Engineer: The target is Biogenesis of lysosome-related organelles complex 1 subunit 7, from Cimicomorpha, possibly just one domain of it.

Target sequence: MDPETGSTNTSLEDKTDDFCENPTRDSLAEGLMSVLKPTIDQLDERVRTTRVSQLELKQQLESLSEDLKNITYEQNSPLDLEVYSQKLLNSRHKITVVSNILQAAQGID

Starting binder: PPLSRRERREQRRRHAAILNGAIDRILAASRRAVARTDELEEFLDTLPDSGELQEPVAGMKRILAEIRALLDEIRRAVAQM

Structure prediction before any mutation:
């Protein structure tokens, strides 16, 4: 008989809300997520700006490499600049991978 | 026709100006990259010292140390040009 008009399960939202489940626990979880989200957003921003700075440097290295090619006709160019450009790309990838791991560890908490 | 002596001197000046400008831009970009790397590490130091975060934080710090070494290598290589 008694359908759920009396069930605290369906009336969790009223003023006599029950509850039905533990409202204190739900409030604590919501509060914890509100703290975690800003921290995750700050991590994302710091990672992003670091990756942007690496890309900017890579672009300047590539610009110098192009200038050297245009200035000299000999194959006596500073080859290490291309190596550094590739290393910067690799380091940008590594930062992203570990940032993802760190975010997951924070969210699991 | 081949470049005159004056034209070759002017060409060398233009090339030196181009290279010096590029070097200056690389050094400025390198300083910014160092600053962002330092800021990221400072942020990592604000995170709780919990067991679940310990390994990922240490991993990121190792990567940041690699990046600092790379930025230092670039600065030295460009300064020797």
């Amino acid at each position: 008989m008694d359908p759920e008009t009396g069930s605290t399960n369906t009336s969790l939202e009223d003023k006599t809300d029950d509850f039905c489940e533990n409202p204190t626990r739900d409030s604590l979880a919501e509060g914890l997520m509100s703290v975690l989200k800003p921290t995750i957003d700050q991590l994302d921003e710091r990672v992003r700006t670091t990756r942007v700075s690496q890309l900017e440097l890579k672009q300047q290295l590539e610009s110098l490499s192009e200038d050297l090619k245009n200035i000299t006709y000999e194959q006596n160019s500073p080859l290490d600049l291309e190596v550094y450009s590739q290393k910067l790309l690799n380091s940008r990838h590594k930062i992203t991978v570990v940032s993802n791991i760190l975010q997951a560890a924070q969210g699991i908490d | 026709p081949p470049l005159s002596r004056r034209e070759r001197r002017e060409q060398r000046r233009r090339h030196a100006a181009i290279l010096n400008g590029a070097i200056d831009r690389i050094l400025a970009a390198s300083r910014r990259a160092v600053a962002r790397t330092d800021e990221l590490e400072e942020f990592l130091d604000t995170l709780p010292d919990s067991g679940e975060l310990q390994e990922p934080v240490a991993g990121m710090k190792r990567i940041l140390a690699e990046i600092r070494a790379l930025l230092d290598e670039i600065r030295r290589a460009v300064a020797q040009m």

Analyst: Every structure and every verdict on binding here is a computed prediction, not a measurement.

Engineer: The first round makes binder mutations Glu39→Asp in helix 1 and Leu71→Met in helix 2. What happens?

Analyst: Expected affinity is about the same, so the starting design stays. The shorter Asp39 loses the salt bridge to target Arg46, while Met71 reaches target Leu57 better. The effects may cancel.

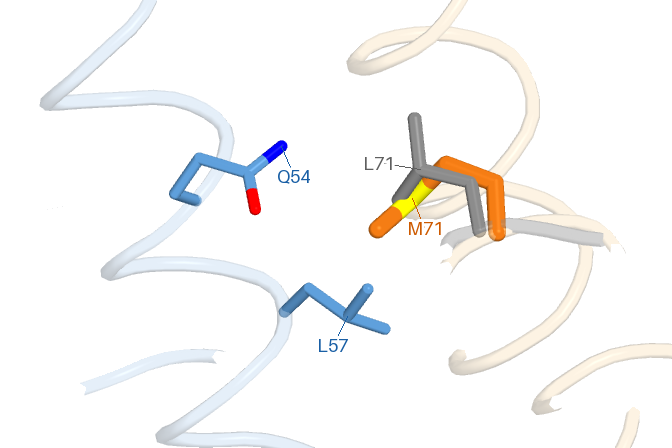
Leu71→Met near target Gln54 and Leu57, with the old side chain gray, the new one orange and target residues blue. Throughout, dashed lines are the polar contacts of just the one model drawn; the text follows the consensus of the predictions, so the two can differ.

Engineer: What about Ser30→Asn and Ala33→Leu in helix 1, with Glu52→Pro in helix 2?

Analyst: No real change in affinity is expected, and none is kept. Leu33 adds contact with target Gln54, but binder Arg36 loses its backbone hydrogen bond with target Thr50. Asn30, like serine, only grazes target Leu57, and position 52 stays clear of the target.

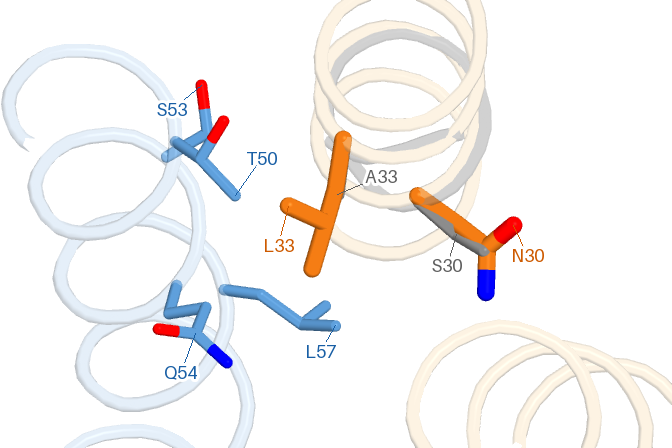
Ala33→Leu and Ser30→Asn beside target Ser53, Gln54 and Leu57.

Engineer: And Leu19→Val in helix 1, with Glu52→Asn and Glu73→Lys in helix 2?

Analyst: Predicted affinity holds level, so the start remains. The smaller Val19 loosens contact with target Leu68 and Ile71, and Lys73 puts a positive charge near target Lys94. Both look unfavorable, so the contacts don't explain the tolerance.

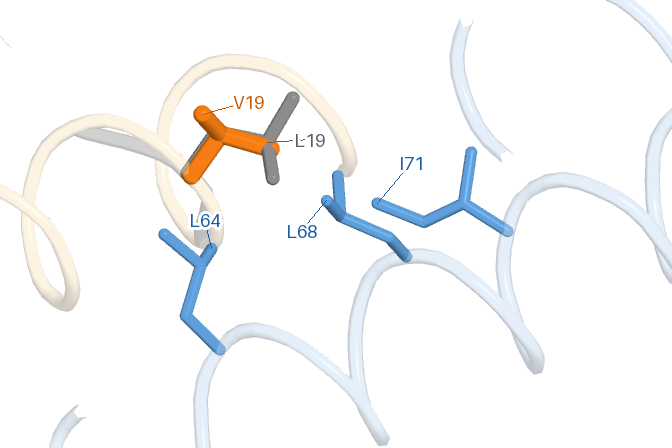
Leu19→Val facing target Leu64, Leu68 and Ile71.

Engineer: How do Phe43→Ile in helix 1 and Leu70→Asp in helix 2 fare?

Analyst: The pair is expected to reduce affinity and is dropped. Ile43 still meets target Gln42 and Leu43 but loses the ring's contact with Arg46. Asp70 gains a hydrogen bond to target Ser91 and a salt bridge to Lys94, yet the pose shifts and these apparently fail to compensate.

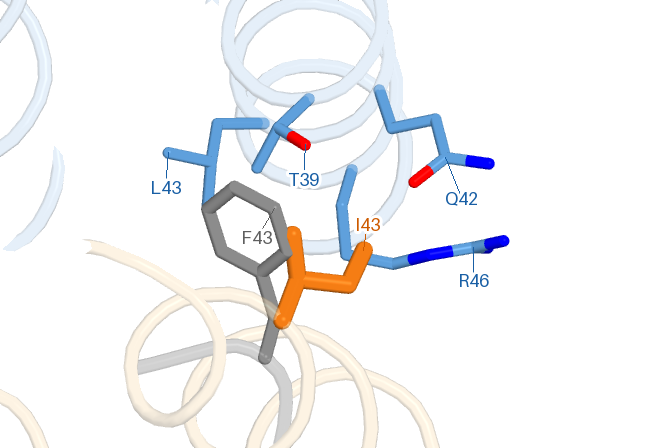
Phe43→Ile among target Gln42, Leu43 and Arg46.

Engineer: Next is Leu40→Ile in helix 1 with Ile67→Met in helix 2.

Analyst: That is expected to reduce affinity, so neither stays. Ile40 adds contact with target Thr50, and Met67 reaches target Gln54 and Val98. However, binder Ala33 and Arg36 both leave target Ser53, suggesting a poorer fit along helix 1.

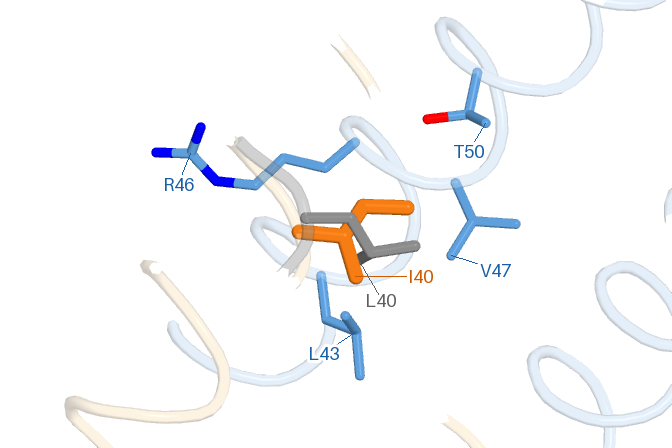
Leu40→Ile beside target Arg46, Val47 and Thr50.

Engineer: What do Arg25→Thr and Arg32→Tyr do in helix 1?

Analyst: Together they are expected to reduce affinity, and both are discarded. Thr25 touches target Gln60 without arginine's hydrogen bond. Tyr32 rests against target Ser53 but gives up the salt bridge to Glu56. Losing these polar links may be the cost.

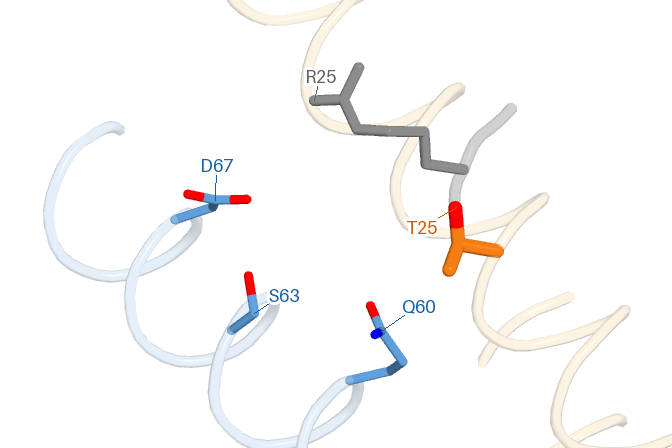
Arg25→Thr near target Gln60, Ser63 and Asp67.

Engineer: And Arg36→Ile in helix 1 with Ile67→Thr in helix 2?

Analyst: Affinity is expected to stay similar, leaving the start in place. Ile36 keeps contact with target Thr49 and Thr50 without the backbone hydrogen bond, so that bond seems dispensable. Binder position 67 remains marginal.

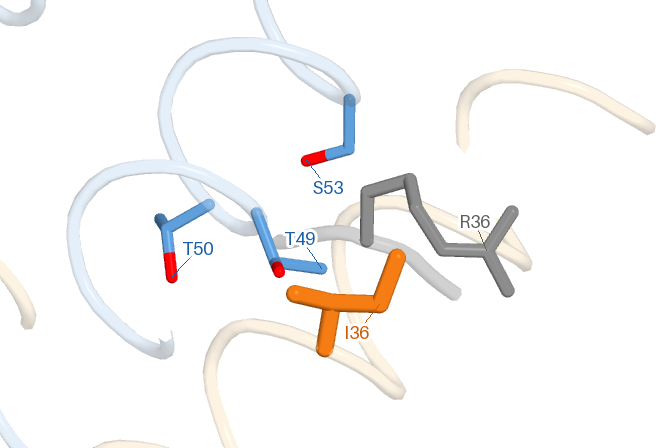
Arg36→Ile alongside target Thr49, Thr50 and Ser53.

Engineer: Suppose we take Ala22→Ser in helix 1 and Ala77→Pro in helix 2.

Analyst: Expect that to reduce affinity; it isn't carried forward. Ser22 stays against target Leu64 and adds a hydrogen bond to Asp67. Pro77 loses a faint contact with target Tyr84, and binder Met81 leaves target Leu64. Proline may disrupt the helix end, though its effect isn't isolated.

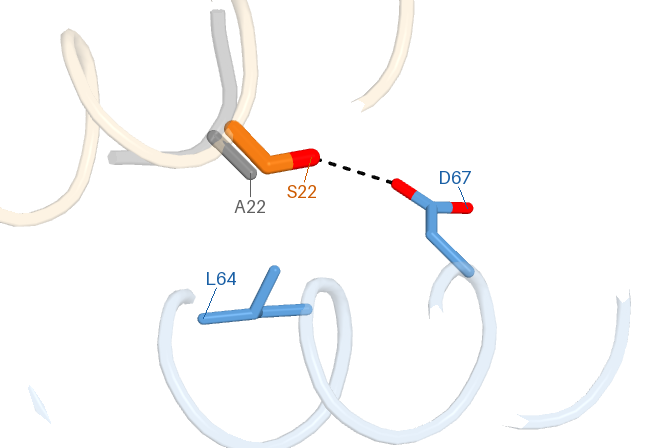
Ala22→Ser next to target Leu64 and Asp67.

Engineer: What about Leu71→Asn and Ile74→Asp, both in helix 2?

Analyst: Little change in affinity is predicted, and the start stands. Asn71 makes only light contact, as leucine does. Asp74 still meets target Leu61 and hydrogen-bonds to Ser91, perhaps offsetting the cost of a charge beside leucine.

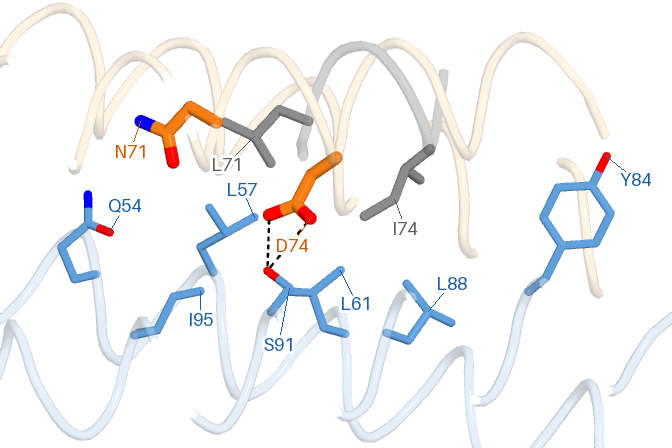
Ile74→Asp and Leu71→Asn near target Leu57, Leu61 and Ser91.

Engineer: Now Arg25→Tyr and Arg36→Ser in helix 1, plus Ile74→Trp in helix 2?

Analyst: These are expected to reduce affinity sharply and are rejected. The original residues contact target Gln60, Thr50 and Leu61, respectively. The variant cannot be placed reliably on the target, so contacts can't identify the cause.

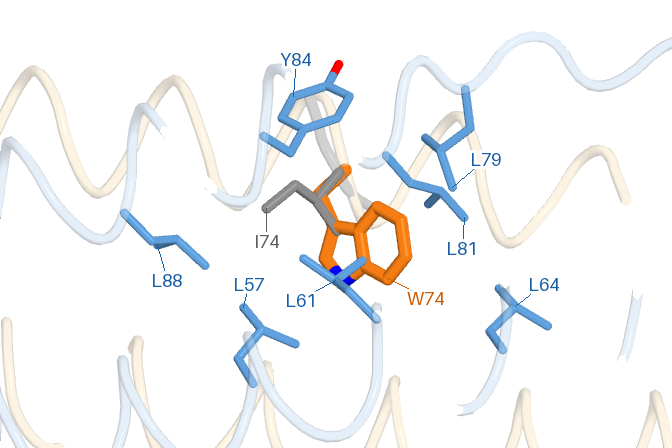
Ile74→Trp with target Leu61, Leu64, Tyr84 and Leu88.

Engineer: How about Leu19→Gln in helix 1 and Leu71→Phe in helix 2?

Analyst: The combination is expected to reduce affinity, so we keep the start. Gln19 trades hydrophobic contact with target Leu68 and Ile71 for a hydrogen bond to Gln75. Phe71 finds target Leu61, Leu64 and Leu88, but the binder shifts, and its His15, Ile18 and Ala22 lose their original partners. That displacement may outweigh the gains.

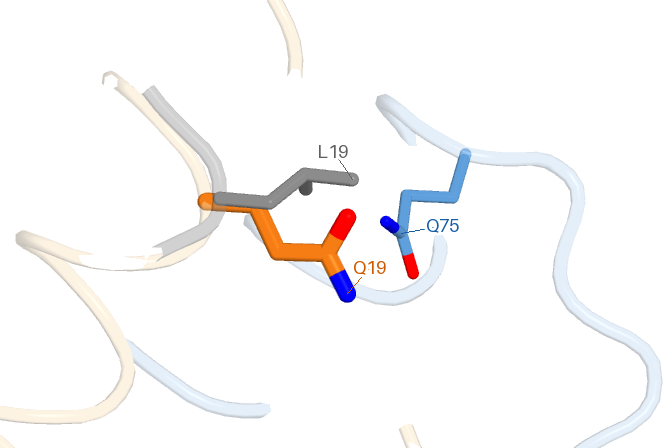
Leu19→Gln beside target Gln75.

Engineer: And Ser30→Leu in helix 1 with Pro56→Val in helix 2?

Analyst: This pair is expected to enhance affinity and becomes the best design so far. Leu30 nestles against target Leu57, a hydrophobic match that serine and asparagine only graze. Val56 has no steady target contact, but removing proline may stabilize helix 2, and binder Met60 now meets target Leu43. Either mutation could be responsible.

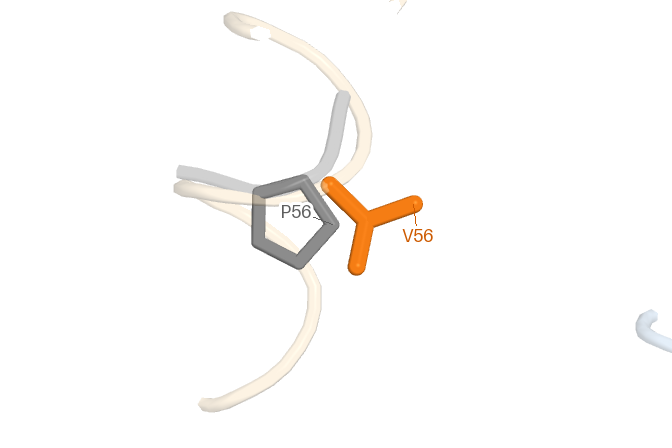
Pro56→Val, with no target residue close enough to draw.

Engineer: On that design, what do Arg14→Trp, Ile18→Val and Ala22→Leu do in helix 1?

Analyst: They are expected to reduce affinity greatly, and none survives. Trp14 forfeits a salt bridge to target Glu74, Val18 retreats from target Asp67, and the bulkier Leu22 meets target Leu64 and Asp67. The pose shifts and binder His15 loses its hydrogen bonds to target Glu74 and Gln75, plausibly loosening this end.

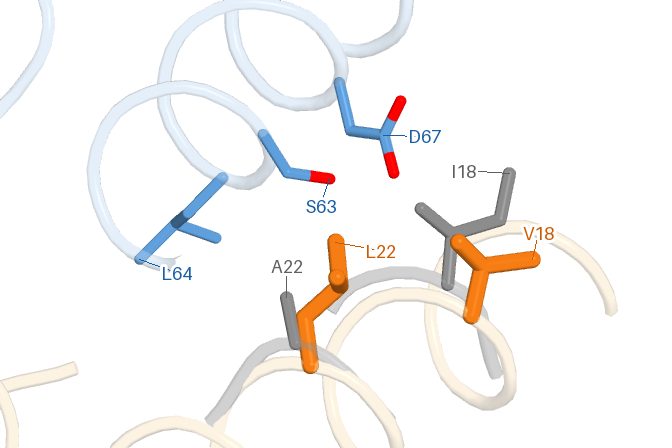
Ala22→Leu and Ile18→Val near target Ser63, Leu64 and Asp67.

Engineer: What of Ile26→Thr in helix 1 and Met60→Tyr in helix 2?

Analyst: They are expected to enhance affinity, giving a new best design so far. Thr26 loosens contact with target Gln60, Leu61 and Leu64. Tyr60, however, extends beyond methionine's partner, target Leu43, to Val47, Leu102 and Ala105, and hydrogen-bonds to Asp109 and the Gln106 backbone. A ring with a polar tip plausibly suits that mixed surface, though it isn't tested alone.

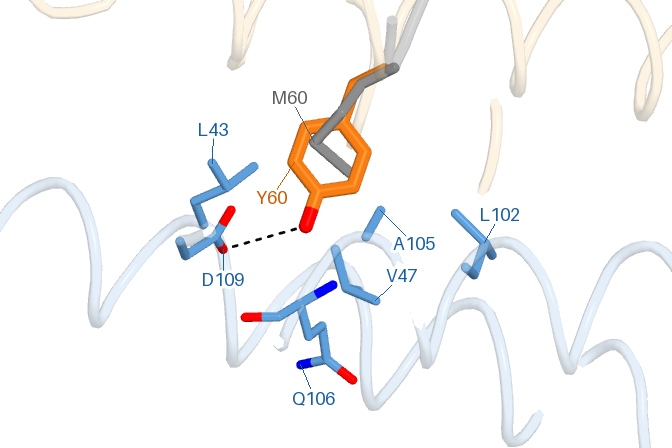
Met60→Tyr among target Leu43, Val47, Leu102, Ala105, Gln106 and Asp109.

Engineer: From there, Ile67→Val and Leu70→Ile in helix 2?

Analyst: Expected affinity hardly moves, and neither is adopted. Both keep contact with target Val98, while Val67 loses target Leu102 and Ile70 loses target Ile95. Modest trimming seems tolerated here.

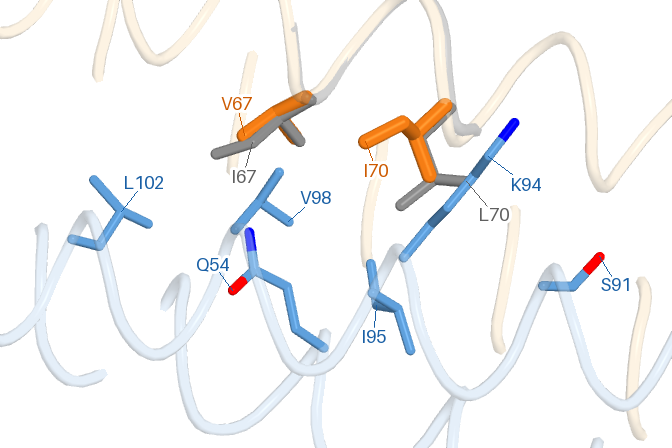
Leu70→Ile and Ile67→Val facing target Lys94, Ile95, Val98 and Leu102.

Engineer: And Arg25→Ile, Arg36→Met and Phe43→Arg, all in helix 1?

Analyst: Affinity is predicted to be comparable, so the best design so far stands. The binder sits differently: Met36 moves from around target Thr50 to Leu57 and Gln60, while Arg43 leaves phenylalanine's site and hydrogen-bonds to target Thr49. Binder position 25 stays peripheral. New contacts may simply replace old ones.

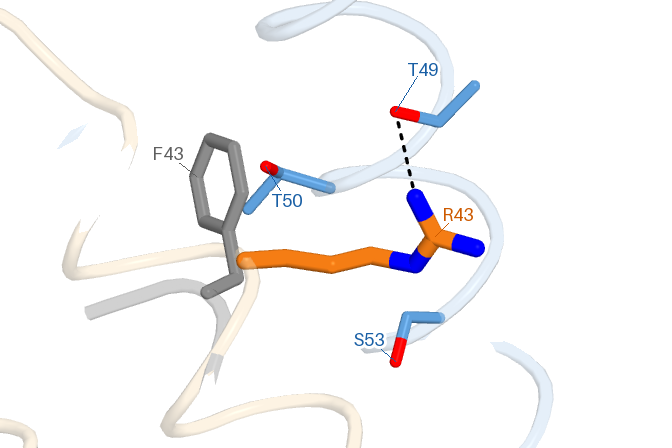
Phe43→Arg by target Thr49, Thr50 and Ser53.

Engineer: What happens with Leu40→Phe in helix 1 and Glu73→Gln in helix 2?

Analyst: No clear affinity change is expected, and both are set aside. Phe40 adds target Arg46 to its Val47 contact, but neutral Gln73 loses the salt bridge to target Lys94, and binder Tyr60 loses its hydrogen bonds. Gains and losses may balance.

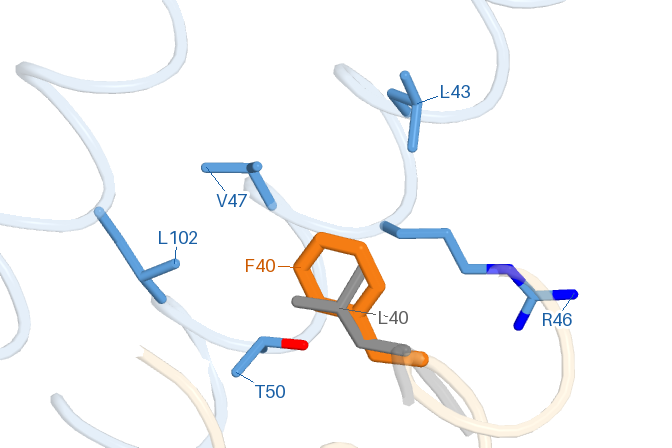
Leu40→Phe near target Leu43, Arg46 and Val47.

Engineer: And Ile23→Leu in helix 1 with Gln80→Glu in helix 2?

Analyst: Predicted affinity is essentially unchanged, so neither is retained. Leu23 sits more snugly against target Leu64, and Glu80 gains a salt bridge to target Lys87 and a backbone hydrogen bond with Tyr84. The contacts don't explain the lack of benefit.

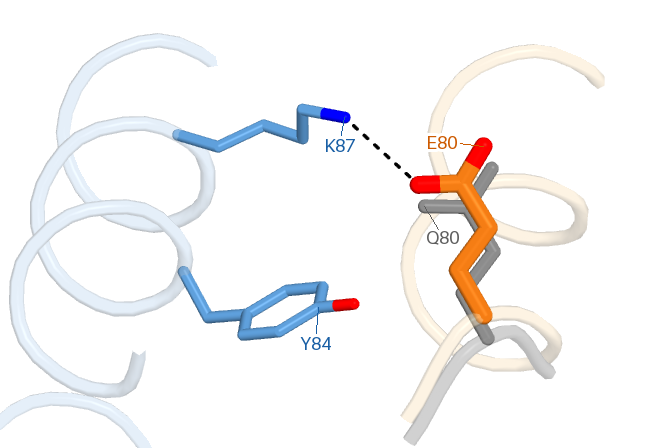
Gln80→Glu beside target Tyr84 and Lys87.

Engineer: What about Ala33→Arg and Leu40→Phe in helix 1, with Gly59→Asn in helix 2?

Analyst: The trio is expected to enhance affinity and is kept. Where alanine only touches target Ser53, Arg33 hydrogen-bonds to it, lies along Leu57 and forms a salt bridge with Glu56. Phe40 covers target Leu43, Arg46 and Val47, while Asn59 just brushes target Val98. The pose shifts, costing binder Arg14 its salt bridge. Arg33 is a plausible contributor, since Phe40 brings no net gain alongside Gln73, but no mutation is isolated.

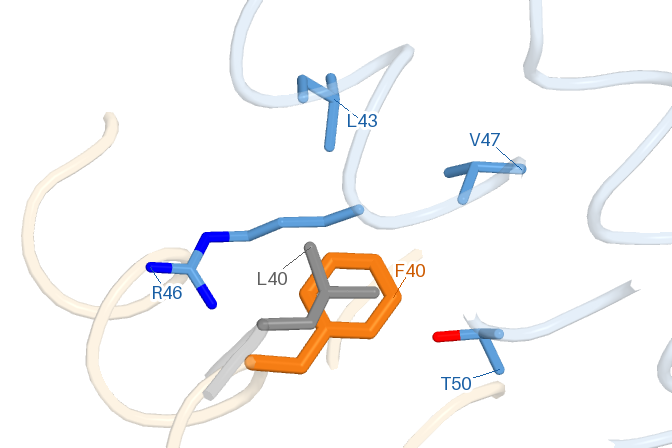
Leu40→Phe against target Leu43, Arg46 and Val47.

Engineer: Which design is best overall?

Analyst: That last one, with a confidently modelled interface and far better expected affinity than the start. It carries Ile26→Thr, Ser30→Leu, Ala33→Arg, Leu40→Phe, Pro56→Val, Gly59→Asn and Met60→Tyr.

Final sequence: PPLSRRERREQRRRHAAILNGAIDRTLAALRRRVARTDEFEEFLDTLPDSGELQEVVANYKRILAEIRALLDEIRRAVAQM

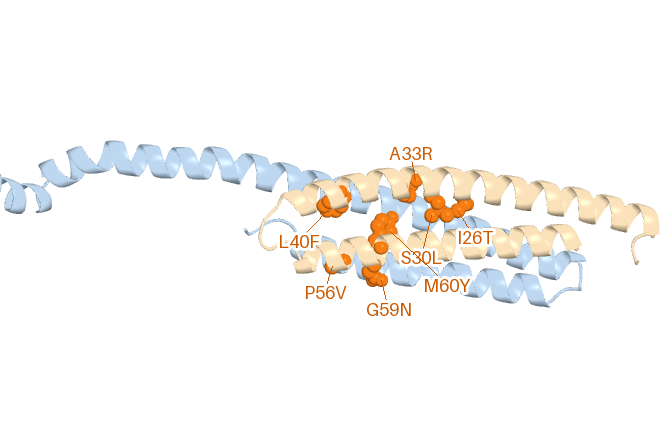
The final complex, with the target pale blue, the binder pale orange and side chains that differ from the start as orange spheres.

Engineer: So what does this target want from a binder?

Analyst: The predictions favor two helices with hydrophobic faces and well-placed polar partners. In helix 1, that means Leu19 against target Leu68 and Ile71, Ile23 against target Leu64, Leu30 against target Leu57, and aromatic Phe40 and Phe43 around target Leu43 and Arg46. Binder His15 hydrogen-bonds to target Glu74 and Gln75, and binder Arg33 complements target Ser53 and Glu56.

In helix 2, they favor Val56 against target Ile101 and Leu102, and aromatic Tyr60, which in the final pose meets target Gln54, Ile95 and Val98. Hydrophobic binder residues 67, 70 and 74 cover target Leu61, Tyr84 and Leu88, while binder Glu66 pairs with target Lys94.

The predictions disfavor combinations that put proline at binder position 77, glutamine at 19 or tryptophan at 74, remove both arginines at 25 and 32, or add bulk at 14 and 22. Each warning rests on grouped mutations, and an extra hydrogen bond or salt bridge does not guarantee a predicted gain.